# An antibody against a TlpA family protein disulfide reductase

The target is a TlpA family protein disulfide reductase from Massilia: MKFRAARWLSCLAGLVLAGAAHAATVPAPGQQVALPQLAAAAGVSPSLMQGKVVVVAWFASWCPYCMHEAPQLQRLFAANQDRIVVVGVNVEKGDPGQAAKVKEWVARFGWTFPVVLDGTALERVTGKPKGIPSMVVLGRSGVVHQVESGEMLDEDFEDIAAFARREVP

The starting antibody Fv, with each chain numbered sequentially: VH: QVQLVESGGGLVKPGGSLRLSCAASGFTFKDDYMSWVRQAPGKGLEWVGRITVSSKSYTTDYAAPVKGRFTFSRDDSKNTLYLQMSSLKTEDTALYYCTTDHGLISLDGKAVQYWGQGTLVTVSS VL: DIQMTQSPSSLSASVGDRVTITCRASQSISYSLNWYQQKPGKAPKFLIYAANRLEGGVPSRFRGSGSGTDFTLTISSLQPEDFATYYCQQLWEYPSTFGQGTKVEIK

All structures and effects here are computed predictions, judged at the interface rather than measured.

## Heavy CDR3 and the area around target W62

What follows from G to P at heavy 103, L to E at heavy 104 and W to F at light 92? Heavy G103 hydrogen-bonds backbone to backbone with target E151, heavy L104 contacts target G131, I132 and G150, and light W92 contacts target M67, R108 and F109. (From here on, residues without a chain name are the target's.)

The predicted effect is positive, and this mutant becomes the incumbent. Proline keeps the backbone bond and may stiffen the loop. Glutamate adds S149 packing and a hydrogen bond to G131's backbone, while phenylalanine trades tryptophan's packing for a backbone bond to H68.

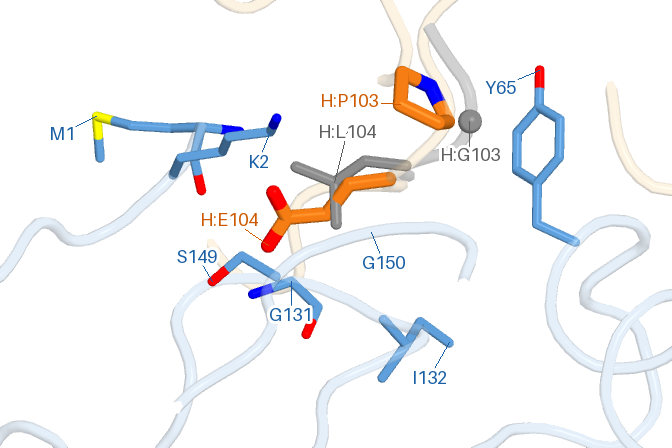
Heavy L to E at 104 and G to P at 103 near G131, I132, S149 and G150, with old side chains gray, new ones orange and the target blue. Only one of the repeated predictions is pictured each time, with dashes for its possible hydrogen bonds; the text follows the consensus of the predictions, so the two can differ.

How about T to A at heavy 52, Y to V at light 49 and R to P at light 53? The threonine has no steady contact, while both light residues lie against W62.

The mutant is far inferior by the score, with no reliable binding geometry. It may miss the long side chains beside W62's ring.

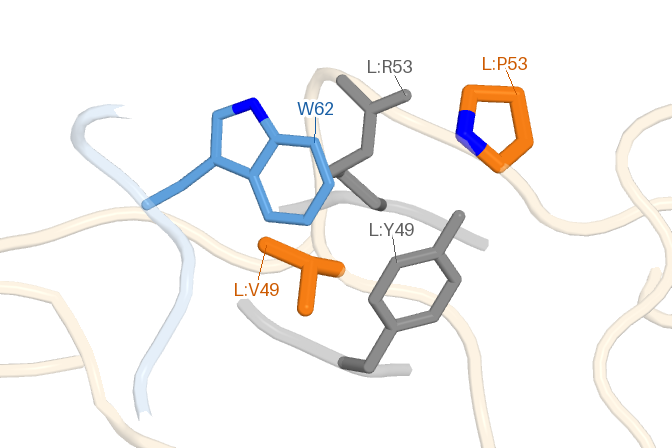
Light R to P at 53 and Y to V at 49 beside W62, laid onto the incumbent's pose.

What comes of Y to A at heavy 33, I to L at heavy 105 and Y to L at light 31? Heavy Y33 grazes E151, heavy I105 contacts W62 and Y65 and bonds to I132's backbone, and light Y31 meets W62.

This is predicted to be very harmful, and the placement is uncertain. Losing both aromatic rings is a plausible cause.

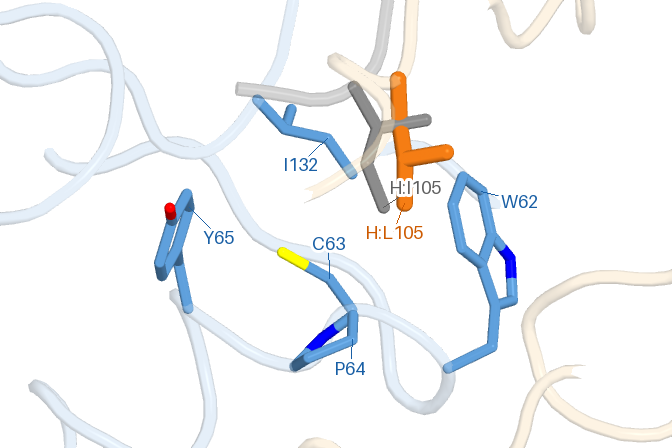
Heavy I to L at 105 with W62, C63, P64, Y65 and I132.

## The helix from P64 to H68

What happens with D to E at heavy 101, H to N at heavy 102 and S to A at light 32? Both heavy residues hydrogen-bond to Y65, the histidine through its backbone, and the serine touches P64.

The mutant is predicted to bind far better and takes over as incumbent. The longer glutamate both bonds to Y65 and packs against it, while asparagine only brushes it. Alanine contacts P64 and M67, nonpolar neighbors that probably suit a methyl group. Elsewhere, heavy Y33 gains a hydrogen bond to E151, and light S28 one to R108.

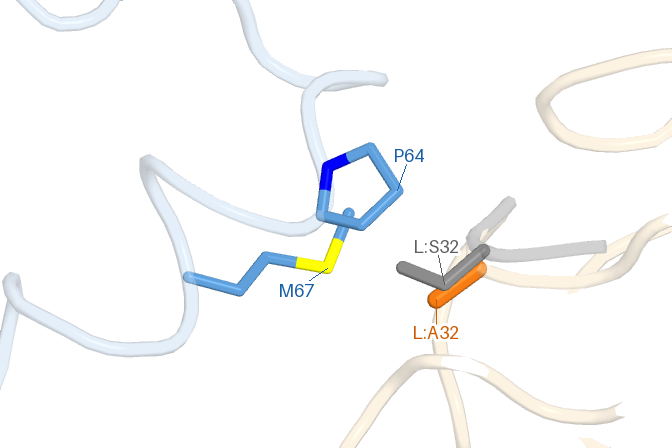
Light S to A at 32 beside P64 and M67.

Where do Y to V at heavy 33, P to K at heavy 103 and Y to K at light 94 lead? Heavy Y33 and P103 each contact Y65 and bond to E151, and light Y94 rests on H68.

They are predicted to destabilize the complex greatly. Heavy K103 keeps the backbone bond, but neither tyrosine's replacement holds a steady contact, and heavy E101 loses Y65. The rings probably supply reach and packing surface.

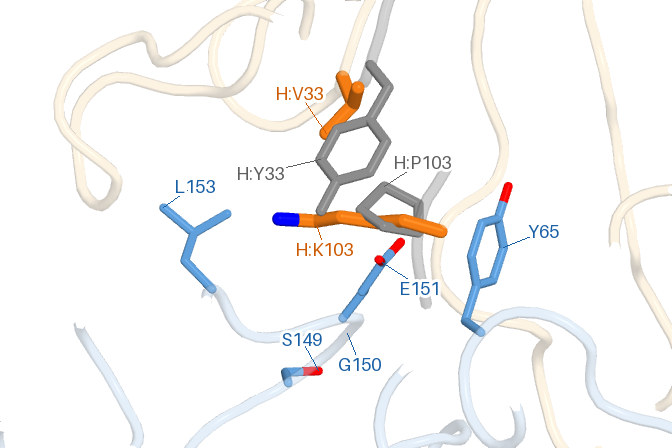
Heavy P to K at 103 and Y to V at 33 near Y65 and E151.

And S to K at light 30, A to K at light 50 and F to Y at light 92? The serine touches M67, the alanine W62, and the phenylalanine M67, R108 and H68.

The predicted effect is strongly negative, with no dependable pose. Long, charged lysines may fit poorly where small residues meet nonpolar surface.

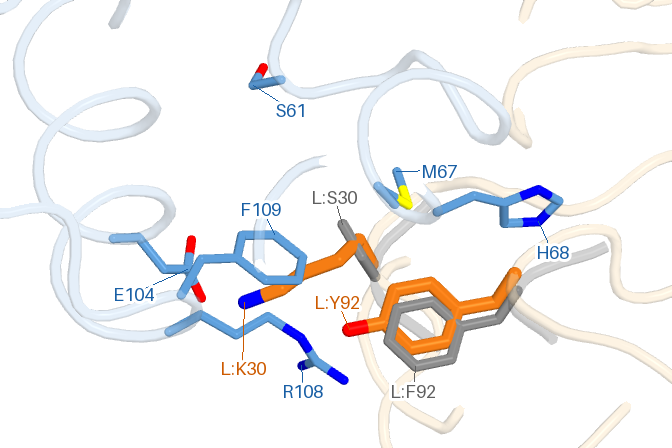
Light F to Y at 92 and S to K at 30 near M67, H68 and R108, overlaid on the incumbent's pose.

## The tip of heavy CDR3

What about N to I at heavy 102, L to I at heavy 107 and Y to A at light 49? The asparagine skims Y65, the leucine contacts V91, K130 and G131, and the tyrosine covers W62 and P64.

By the score, this mutant is much inferior. Heavy I102 touches K2, and heavy I107 adds K128, P129 and a backbone bond to K130. However, light A49 has no steady contact and heavy I105 loses Y65, which may outweigh those gains.

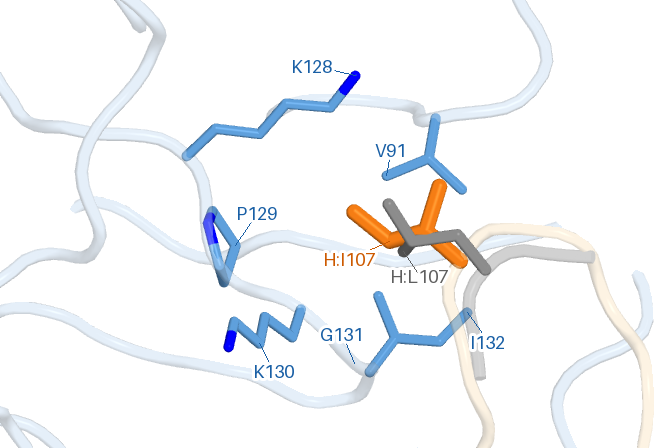
Heavy L to I at 107 beside V91 and the K128 to I132 loop.

How do K to S at heavy 30, I to Y at heavy 105 and E to G at light 55 fare? Only the isoleucine has steady contacts, with W62, Y65 and I132's backbone.

The combination is predicted to be helpful and is carried forward. Tyrosine keeps those contacts and adds C63 and P64, so its ring probably fills the site more fully, though light Y49 loses its packing. The other new residues make no steady contact, and heavy R50 gains a salt bridge to E151.

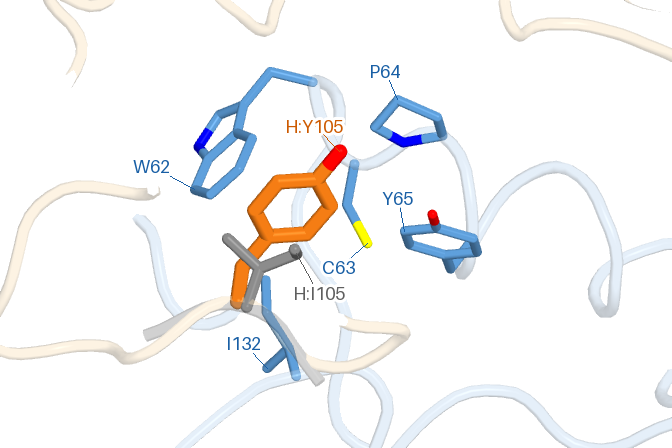
Heavy I to Y at 105 among W62, C63, P64, Y65 and I132.

What do P to F at heavy 103, Y to F at heavy 105 and Y to H at light 31 do? The proline bonds to E151's backbone, heavy Y105 spans W62 through Y65, and light Y31 contacts W62.

Predicted binding is much worse. Histidine still meets W62, but heavy F105 loses C63, and heavy F103 gives up the E151 bond for packing on S149 and G150. The bulky ring at 103 may shift the loop.

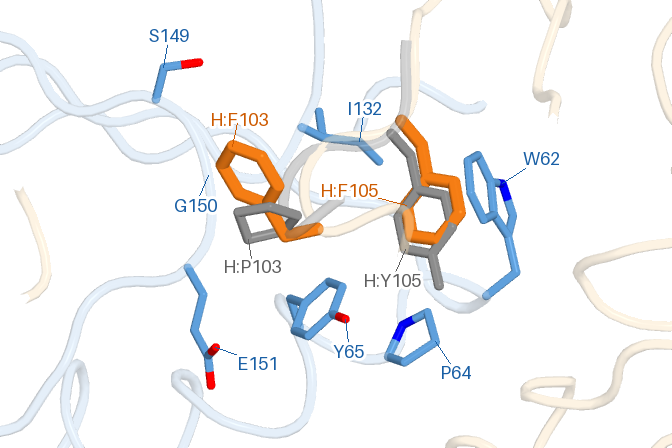
Heavy Y to F at 105 and P to F at 103 near W62, Y65, G150 and E151.

## The aromatic positions of both chains

What is the effect of Y to F at light 49, R to F at light 53 and F to R at light 92? The tyrosine grazes W62, the arginine packs against it, and the phenylalanine contacts M67, R108 and H68.

A large destabilization is predicted. The W62 contacts persist, but light R92 trades R108 for F109, and light S28 loses its R108 bonds. Repulsion between the arginines is a possible reason.

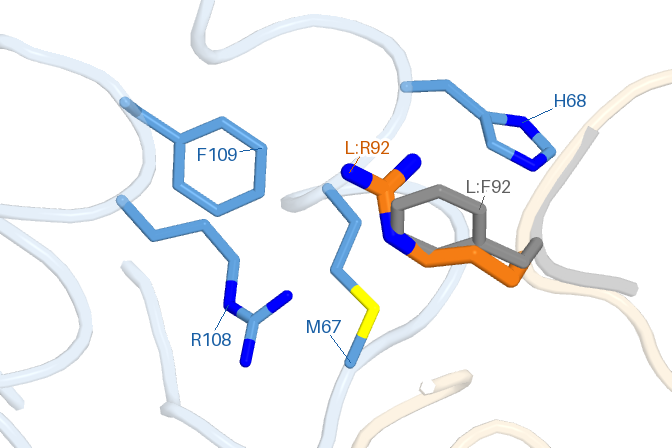
Light F to R at 92 near M67, H68, R108 and F109.

What results from Y to L at heavy 33, Y to V at light 31 and F to L at light 92? These rings engage E151, W62, and M67, R108 and H68, respectively.

The mutant is predicted to bind far worse. Light V31 still touches W62, but heavy L33 cannot make tyrosine's hydrogen bond, and light L92 loses R108. Aliphatic side chains seem poor substitutes here.

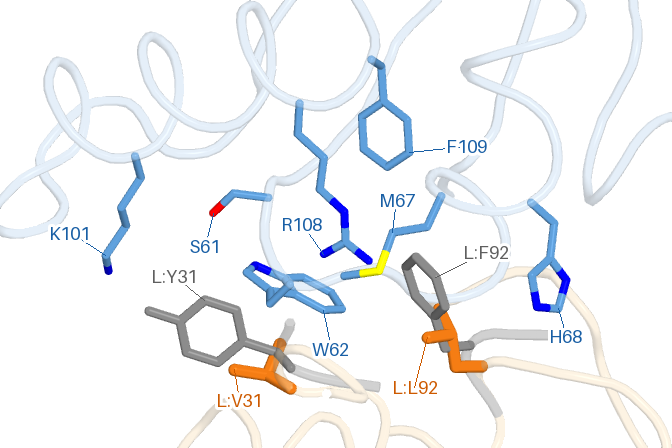
Light F to L at 92 and Y to V at 31 near W62, M67 and R108.

How about E to L at heavy 101, N to V at heavy 102 and Y to F at heavy 105? All the original residues touch Y65: glutamate with a hydrogen bond, asparagine lightly, and tyrosine along with W62, C63, P64 and I132.

The predicted harm is large, and no trustworthy pose emerges. Stripping these polar groups rules out the side-chain bond to Y65, which may contribute.

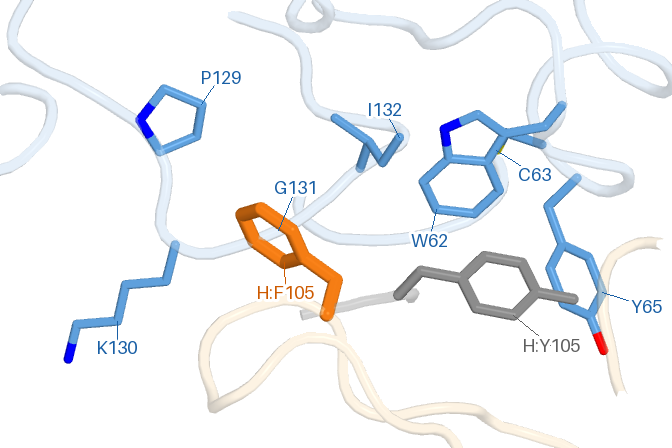
Heavy Y to F at 105 near W62, C63, Y65 and I132, placed on the incumbent's pose.

What follows from Y to V at heavy 33, P to E at heavy 103 and Y to N at heavy 105? The first two residues bond to E151, and the last spans W62 through Y65 and bonds to I132.

This mutant is far inferior by the score. Valine only brushes Y65, glutamate has no steady contact, and asparagine merely skims K130 through I132. Heavy E104 also loses G131, suggesting that the loop has come loose.

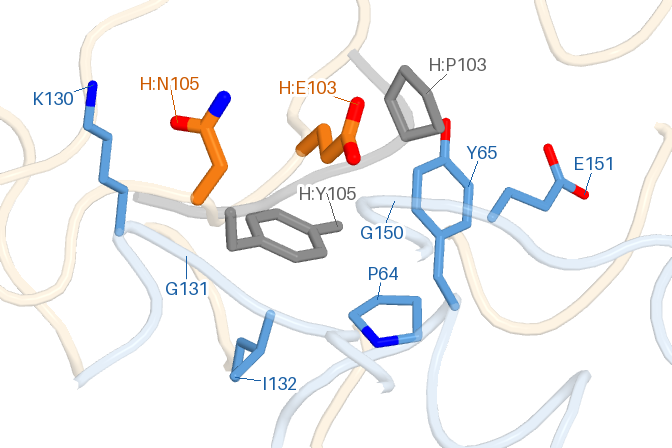
Heavy Y to N at 105 and P to E at 103 near Y65, I132 and E151.

What happens with S to Q at light 28, Y to F at light 31 and L to M at light 91? The serine hydrogen-bonds to R108, the tyrosine contacts W62, and the leucine's backbone bonds to H68.

The mutations are predicted to be harmless but bring no clear gain, so the incumbent stays. Phenylalanine keeps W62, and methionine keeps H68 while adding P64. Glutamine only grazes R108, but light S30 bonds to it instead, perhaps compensating.

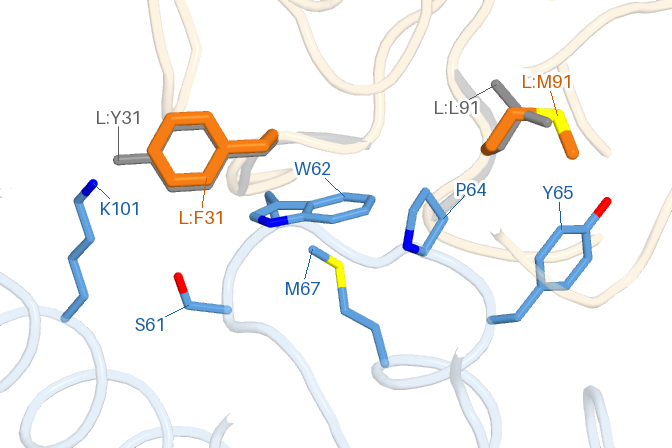
Light Y to F at 31 and L to M at 91 near W62, P64 and M67.

## What the target wants

The best design carries heavy S30, E101, N102, P103, E104 and Y105, with light A32, G55 and F92. It has a confidently modelled interface and is predicted to bind far better than the start: VH: QVQLVESGGGLVKPGGSLRLSCAASGFTFSDDYMSWVRQAPGKGLEWVGRITVSSKSYTTDYAAPVKGRFTFSRDDSKNTLYLQMSSLKTEDTALYYCTTENPEYSLDGKAVQYWGQGTLVTVSS VL: DIQMTQSPSSLSASVGDRVTITCRASQSISYALNWYQQKPGKAPKFLIYAANRLGGGVPSRFRGSGSGTDFTLTISSLQPEDFATYYCQQLFEYPSTFGQGTKVEIK

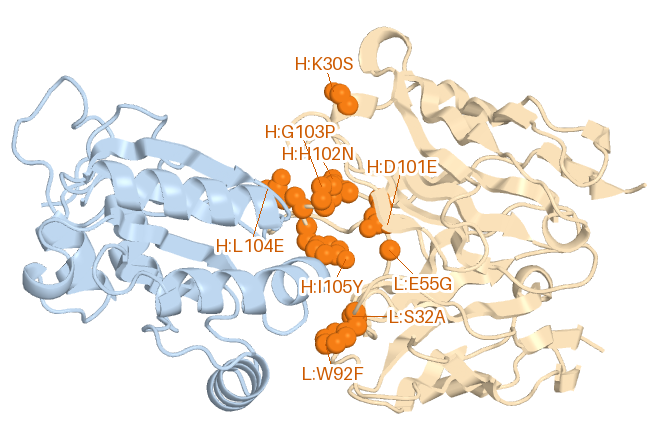
The final complex, with the target pale blue, the binder pale orange and mutated side chains as orange spheres.

Because mutations always came in groups, individual preferences are inferences. The predictions favor a heavy CDR3 that bonds to the backbone of E151, I132 and K130 through positions 103, 105 and 107. They favor proline at heavy 103, tyrosine at heavy 105 across W62 through Y65, and glutamates at heavy 101 and 104 for Y65 and G131. Heavy Y33 and R50 hold E151, while heavy K56 pairs with E148 and D156.

On the light chain, they favor tyrosine or phenylalanine at 31 against W62, alanine at 32 against P64 and M67, phenylalanine at 92 beside M67 and R108, and tyrosine at 94 on H68. They disfavor aliphatic replacements for heavy Y33 or light Y31, Y49 and F92, swapping out heavy P103 or Y105, and new positive charges at light 30, 50, 92 or 94.